Review of an antibody Fv against a DUF4240 domain protein from Cellulomonas composti

The starting design was a two-chain Fv: VH: EVQLQQSGPELVQPGASVKISCKTSGYTFTRFPIHWVKQSHGKSLEWIGGIYIRHDNTSYKQSFKDKATLTVDKSSSTAYMELNSLTSEDSAVYYCATNSFDYWGQGTLVTVSA VL: DILLTQSPAILSVSPGERVSFSCRASQSVNYQLHWFQQRINGSPRLLIEYASVLKSGIPSRFSGSGSGTDFTLTINSVESEDIADYYCQQRYSTPFTFGSGTKLEIK

Its target was a DUF4240 domain-containing protein from Cellulomonas composti: MTLDSEPPATLADFLPQFREYLGMYVPRCTYLSVCAFVAGYRWGAKDDTLGDFSEWMSERVATRPELGWPWLVLCELYPADELPDPVAFTDEQDAQAIEVLFGLLFDYYGISESTH

Predicted structure:
Amino acid sequence: MTLDSEPPATLADFLPQFREYLGMYVPRCTYLSVCAFVAGYRWGAKDDTLGDFSEWMSERVATRPELGWPWLVLCELYPADELPDPVAFTDEQDAQAIEVLFGLLFDYYGISESTH
Amino acid sequence: EVQLQQSGPELVQPGASVKISCKTSGYTFTRFPIHWVKQSHGKSLEWIGGIYIRHDNTSYKQSFKDKATLTVDKSSSTAYMELNSLTSEDSAVYYCATNSFDYWGQGTLVTVSA
Amino acid sequence: DILLTQSPAILSVSPGERVSFSCRASQSVNYQLHWFQQRINGSPRLLIEYASVLKSGIPSRFSGSGSGTDFTLTINSVESEDIADYYCQQRYSTPFTFGSGTKLEIK
Repeated sequence: MTLDSEPPATLADFLPQFREYLGMYVPRCTYLSVCAFVAGYRWGAKDDTLGDFSEWMSERVATRPELGWPWLVLCELYPADELPDPVAFTDEQDAQAIEVLFGLLFDYYGISESTH
Repeated sequence: EVQLQQSGPELVQPGASVKISCKTSGYTFTRFPIHWVKQSHGKSLEWIGGIYIRHDNTSYKQSFKDKATLTVDKSSSTAYMELNSLTSEDSAVYYCATNSFDYWGQGTLVTVSA
Repeated sequence: DILLTQSPAILSVSPGERVSFSCRASQSVNYQLHWFQQRINGSPRLLIEYASVLKSGIPSRFSGSGSGTDFTLTINSVESEDIADYYCQQRYSTPFTFGSGTKLEIK
């Protein structure tokens, strides 16, 4: 288990490693930092497949289709008209939101993950 | 409204095959995976596998890898599961489900007569 | 494979009582634990996602709690329509697995 000396070409290939070693990639395991990393991976790896994820999420969360994907993911946890500010999340709120995000990304990319 | 309509009950002989259909409506068929679940009479639910239509990828529980084949017909928004070499242990209700298991078909009873 | 152990197998309670269903995972599933209701002759119905998130249209008497390996589904005041089997499911890793179920009976 090493930080990859040869980074994966796509976000989809990286996601299982990212989920498993989250604290090695983000300085704080907060929902917003994980979202920022995911978005930033697109630019750094020139991976444009995440662009369709917002539309994918919009079909799942029909009540607020104008929201970007980080907020649509939170609609899986909270009422769409009462979304909490993720800056103020507790550790438990962050951990739950991060797990929802990974579950949705794995469904979106069709990733079959084994824990080991 | 999202709906999953499965084909009707099957009564089959040991050694035969059966193909169950799951016709979907009310959402974009290719965006969400279709999962298949087995429920033996009065018992727990067992995940068979899922077909991730968007990525042309299929995942199976190991015990079903040689038993079940998952396919789709995008033009009719229909998913299929074929079960081969049937034995009495395959007698069960089979469900399709989508959108993170929020929507389920009505189930298809398969009975393998001894 | 992640084993989900539900206990007890049968819960018998009177109308209006509070009831709790237990689900224990053989390894951590973080918050990827979901609860289903199945009435006789019905399909499974998703009640709770991600341990604690109540699905739209599910009565507020249902709630879920837990993370990691120990999870609880609670009905704070049981009604006759709650007679059903209840299953937990993990989606942390494939193969996805379900618990053996707890049957709720009303005395």

Nothing here was measured; every structure and outcome is a computed prediction. Numbering runs sequentially along each chain. Binder residues carry VH or VL, and unprefixed residues belong to the target.

The Fv sat across a largely acidic, helical face. In CDR-H1, VH T28 hydrogen-bonded to E59, VH R31 formed salt bridges with E55 and E59, and VH F32 lay against W56, E59 and R60. CDR-H2 reached from D52 and Y108 to the loop at G110 and S112, while VH N99 and VH S100 in CDR-H3 hydrogen-bonded to R60. The light chain covered the helix bearing Q96, E99 and V100, with CDR-L3 extending to R19 and E113. Each mutant was made from the best design so far, the incumbent, and judged against it.

The first mutant altered the binder by VH Y27S, VH N99R and VL Y92L, and its predicted grip was greatly loosened. It could not be placed reliably, so its contacts are unknown. VH Y27 had only grazed E59, but VH N99 had bonded to R60 and VL Y92 had rested against R19 and E99. An arginine facing R60 may have been repelled, though the swaps cannot be separated.

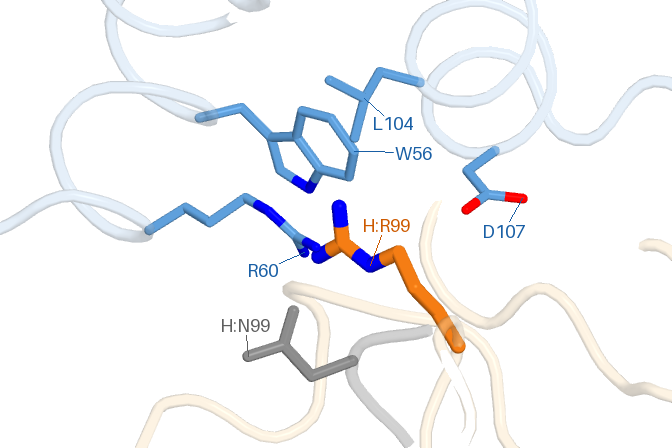
VH N99R near W56, R60, L104 and D107, with the old side chain gray, the new one orange and target residues blue. These views use one predicted model apiece and draw its polar contacts as dashes; the description keeps to bonds found in a majority of the models.

Next came VH T28I, VH F32D and VL T94S, and the predicted call was reduced binding. VH I28, lacking a hydroxyl, no longer bonded to E59. VH D32 hydrogen-bonded to W56, but gave up the ring's broad contact and put a negative charge on an acidic face. VL S94 moved its bonding from E113 to S112, and the bonds from VH N99 to R60 and VH S100 to D107 disappeared.

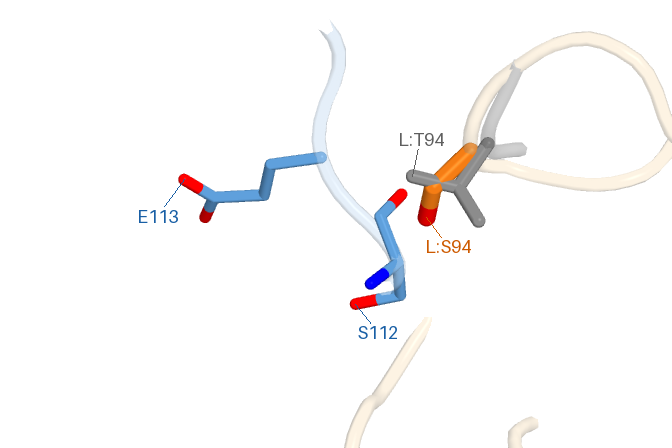
VL T94S beside S112 and E113.

VH Y52M, VL Y50F and VL Y92W together weakened modelled binding severely. No trustworthy arrangement emerged. The replaced tyrosines had lain against G110, V100, and R19 and E99 respectively. The light-chain pair had hydrogen-bonded through backbone atoms, so lost hydroxyls are not an obvious explanation.

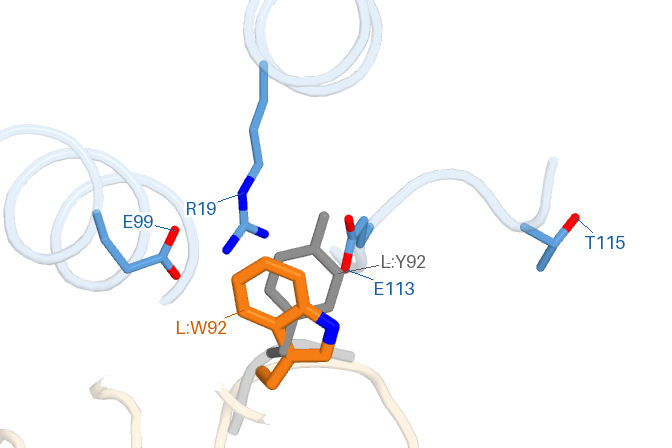
VL Y92W among R19, E99, E113 and T115.

VH D102A with VL S93V was likely an improvement. VL S93 had only brushed E113 and T115, whereas the valine settled against S114. VH 102 had no lasting target contact in either form, though removing an acid may suit so acidic a partner. VL Q32 gained a bond to the E99 side chain and VL T94 one to the S112 backbone, while VH S100 lost its bond to D107. Both swaps were carried into the new incumbent.

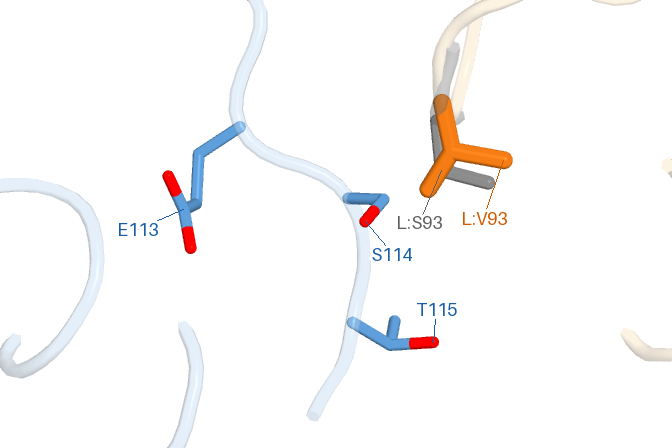
VL S93V beside E113, S114 and T115.

The mutant with VH F32W, VL Y50N and VL V93L showed far poorer predicted binding. Its position on the target was unresolved. It enlarged the side chains that had met W56 and S114 and removed the ring lying over V100, and any of these could have spoiled the fit.

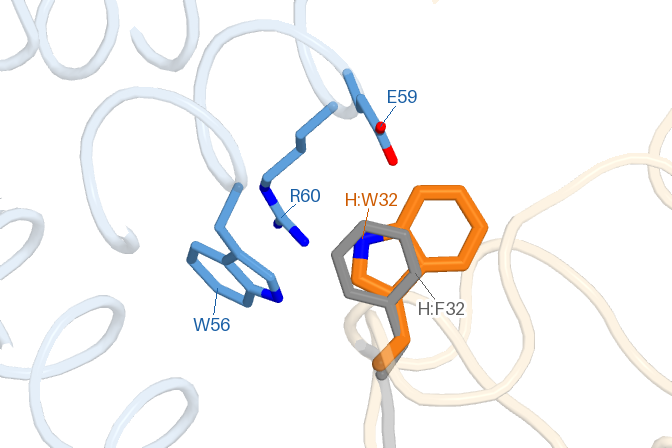
VH F32W against W56, E59 and R60.

The binder was then altered by VH F32W and VH N99D, which loosened its computed grip. VH D99 turned the hydrogen bond to R60 into a salt bridge, but the tryptophan kept only a glancing touch on R60, leaving W56 and E59. VH T28 also lost a bond to E59. The larger ring seemingly fitted badly, and the new charge pair did not rescue the mutant.

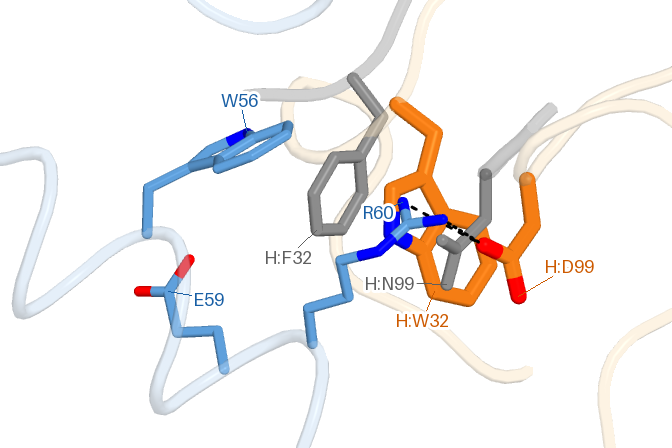
VH F32W and VH N99D near W56, E59 and R60.

For VH S59Y, VL N30F and VL V93I, the predicted call was sharply reduced binding. The model found no dependable placement. Each swap added bulk, beside S112, E99 and S114 respectively, so crowding is plausible but unproven.

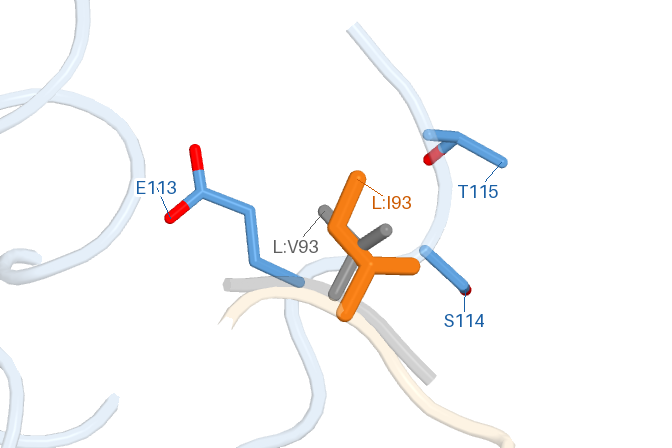
VL V93I beside E113, S114 and T115.

VH S59Q with VL K55N weakened predicted binding. The glutamine leaned on S112, which the serine by now scarcely reached, and VL 55 stayed clear of the target. These contacts do not explain the decline, although losing a positive charge near an acidic target might.

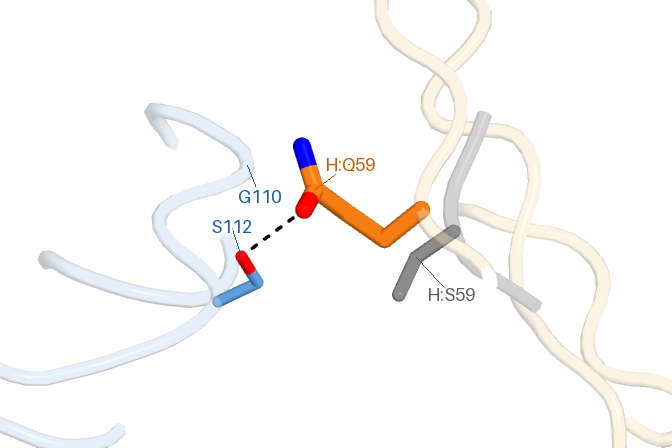
VH S59Q near G110 and S112.

VH S59H with VL S52T was likely a step forward. The histidine lay against S112 and also hydrogen-bonded to the G110 backbone, something the glutamine had not done. VL T52 preserved the serine's bond to Q96. VH Y52 gained contact with D107, and VL T94 switched from the backbone of S112 to its side chain. The histidine offers the more visible explanation, but the swaps were tested only together, and both joined the incumbent.

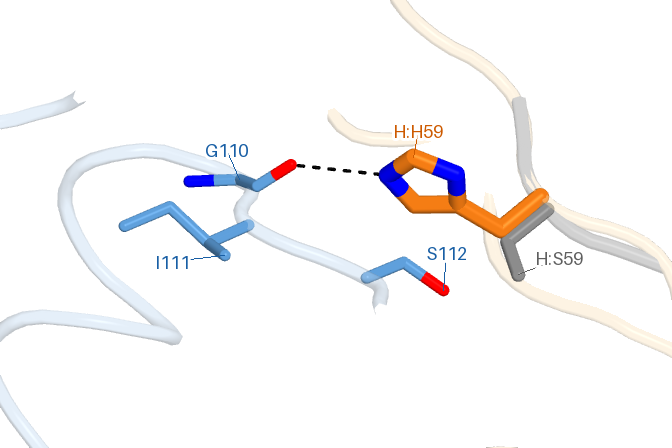
VH S59H beside G110, I111 and S112.

The mutant carrying VL N30G, VL Y31I and VL T52I showed poorer modelled binding. Glycine gave up the asparagine's bond to E99. VL I31 still met Q96 and E99, bonding to the latter through its backbone, but no longer reached A95, and VL I52 lost Q96 altogether. The bonds from VL Q32 to E99 and VL Y50 to Q96 went too, suggesting that this helix needs polar partners.

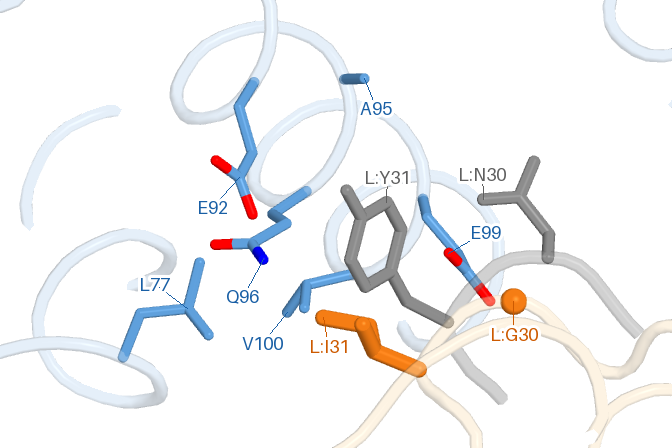
VL Y31I and VL N30G near A95, Q96, E99 and V100.

Altering the binder by VH Y52Q and VL T52V greatly loosened its predicted grip. The glutamine traded the ring's contact with D107 and G110 for bonds to the backbone of Y108 and Y109. Valine, shaped like threonine but without its hydroxyl, touched Q96 and could not bond to it. The Fv shifted, bringing VL Y50 onto G103 and L104 and pairing VL E49 with R60, while VH R54 and VH H55 lost their bonds to the Y108 backbone.

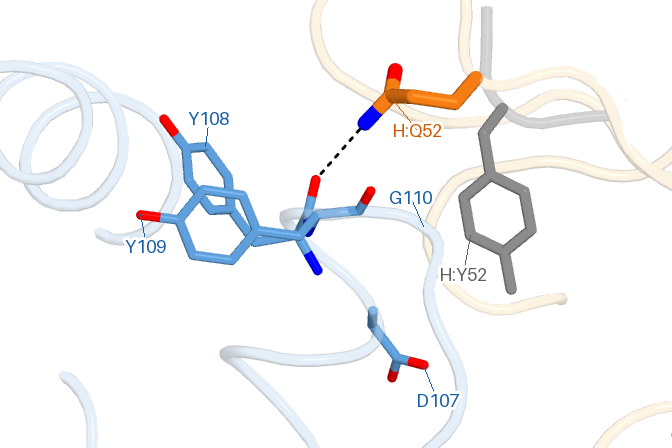
VH Y52Q beside D107, Y108, Y109 and G110.

VH F32M, VH R54G and VL Q32K drew a predicted call of much reduced binding. No reliable complex was obtained. The swaps removed the ring against W56, the arginine that bridged to D52 and bonded to Y108, and the glutamine that bonded to E99. A lysine offered to E99 evidently did not make up for this.

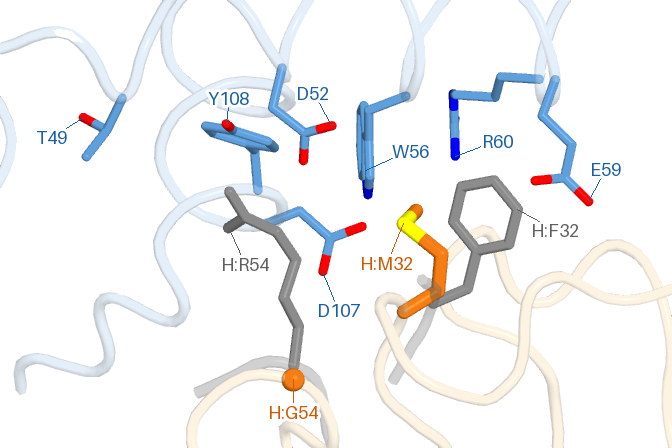
VH F32M and VH R54G near D52, W56, E59, R60 and Y108, with the mutant overlaid on the incumbent's pose.

VH R31F with VL Y50R weakened computed binding heavily. Where this Fv would sit was uncertain. Phenylalanine could not reproduce the salt bridges from VH R31 to E55 and E59, and arginine was probably a poor substitute for a ring against nonpolar V100.

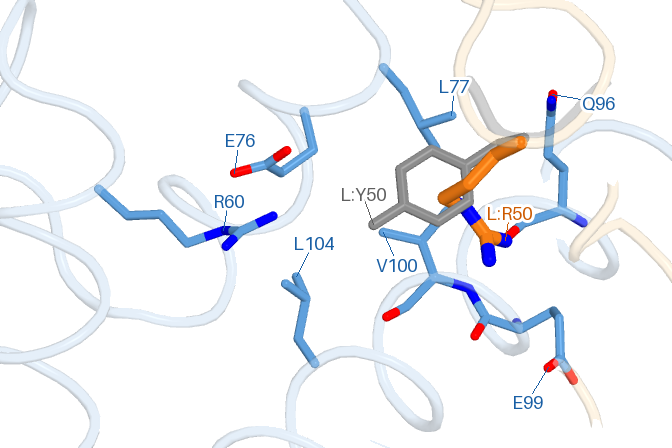
VL Y50R near R60, E76, L77, Q96 and V100, with the mutant overlaid on the incumbent's pose.

VL Y92N with VL T94Y was likely a setback. The asparagine still bonded to R19 but lacked the ring's contact with R19 and E99. VL Y94 rested against I111 and S112 without the threonine's hydrogen bonds to S112 and E113. VH S100 regained D107 and VL E49 paired with R60, while VH N99 lost its bond to R60.

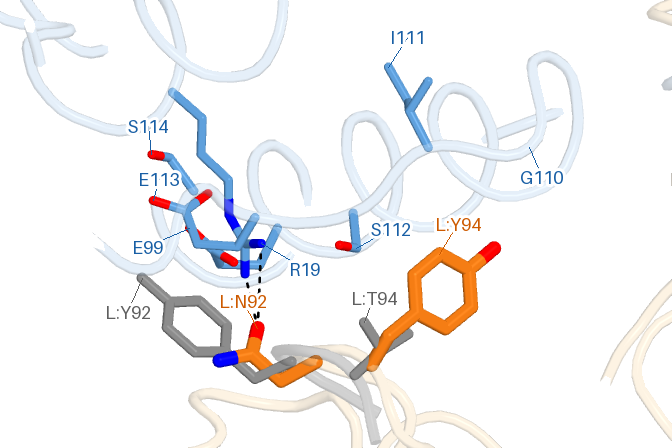
VL T94Y and VL Y92N near R19, E99, I111, S112 and E113.

The mutant with VH P33A, VH H55R and VH N99L showed better predicted binding. The contacts explain little of this: VH A33 drew back from D107, VH R55 stayed against Y109 but lost the bond to the Y108 backbone, and VH L99 hardly reached R60. VH S100 did recover its bond to D107, though it had also done so in poorer mutants. The added positive charge may have helped. All three swaps passed into the incumbent.

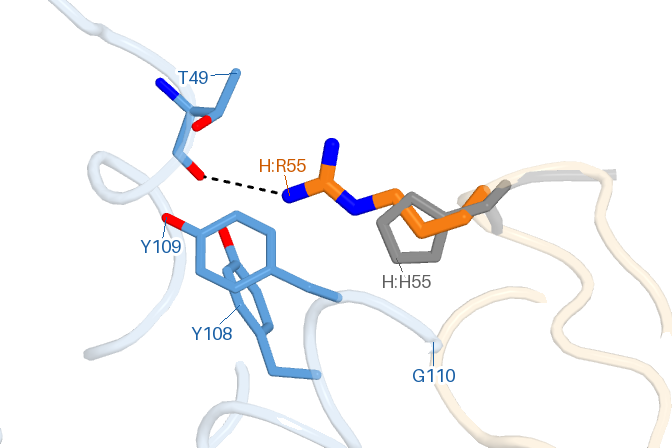
VH H55R near T49, Y108, Y109 and G110.

The binder was altered by VH Y52H and VH L99Y, and its modelled grip became far looser. The smaller histidine kept G110 but lost D107. VH Y99 lay against R60 and bonded to the E59 backbone, so once more a closer engagement of R60 from this position did not come with a better result.

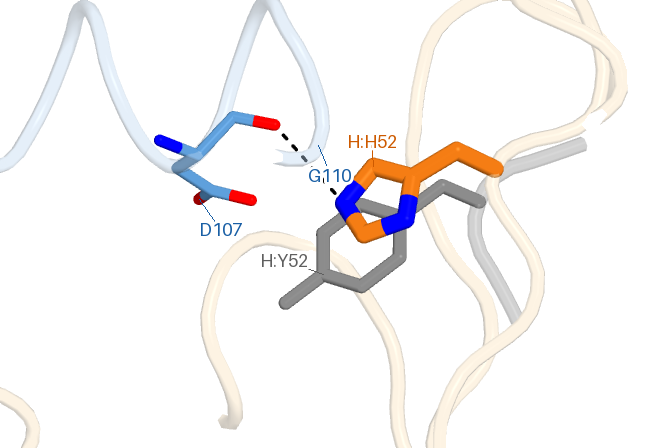
VH Y52H beside D107 and G110.

For VH F32R with VH R55D, the predicted call was greatly reduced binding. VH R32 stayed against W56 and formed a salt bridge with E59, but sat close to the like charge of R60. VH R31 lost its own bridge to E59, and VH S100 its bond to R60. VH D55 all but left Y109 and replaced a positive charge with a negative one. The new bridge apparently just displaced an existing one.

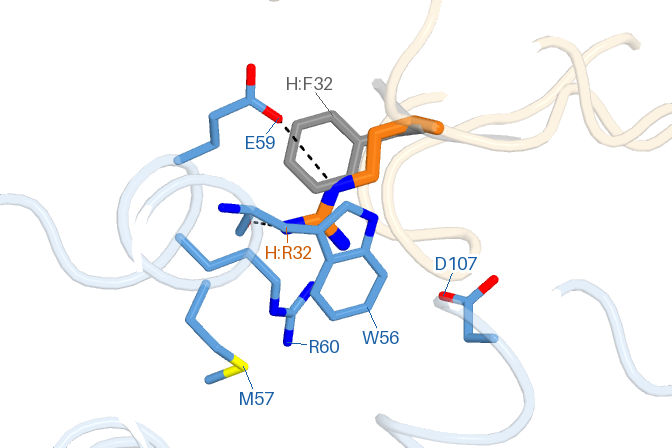
VH F32R among W56, M57, E59, R60 and D107.

The best design overall combined VH P33A, VH H55R, VH S59H, VH N99L, VH D102A, VL S52T and VL S93V. It was predicted to bind far better than the start, with a confidently modelled interface.

Its sequence was: VH: EVQLQQSGPELVQPGASVKISCKTSGYTFTRFAIHWVKQSHGKSLEWIGGIYIRRDNTHYKQSFKDKATLTVDKSSSTAYMELNSLTSEDSAVYYCATLSFAYWGQGTLVTVSA VL: DILLTQSPAILSVSPGERVSFSCRASQSVNYQLHWFQQRINGSPRLLIEYATVLKSGIPSRFSGSGSGTDFTLTINSVESEDIADYYCQQRYVTPFTFGSGTKLEIK

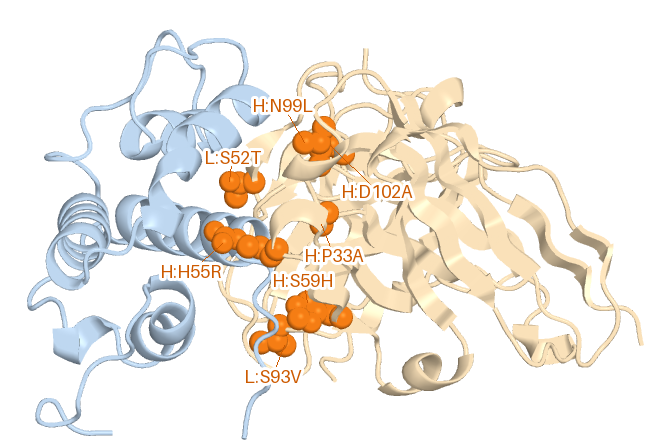
The whole final complex, with the target pale blue, the binder pale orange and side chains that differ from the start as orange spheres.

The predictions favored a binder that met this target's acids with arginines at VH 31, facing E59, and VH 54, facing D52. They favored keeping the rings of VH F32 against W56 and R60, VH Y52 against D107 and G110, VL Y31 along A95 to E99, VL Y50 over V100, and VL Y92 against R19 and E99. Polar side chains completed the interface: VH T28 for E59, VH S100 for R60 and D107, VL Q32 for E99, a small hydroxyl at VL 52 for Q96, and VH H59 and VL T94 for the loop from G110 to S112.

They disfavored replacing those rings, even with other aromatics, stripping the polar partners from Q96 and E99, enlarging VL V93, or placing a charged or aromatic residue at VH 99. Added acids and new positive charges beside R60 appeared only in poorer mutants. Because every mutant combined swaps, these preferences are inferences, best supported at repeatedly changed positions such as VH 32, VH 52, VL 50 and VL 92.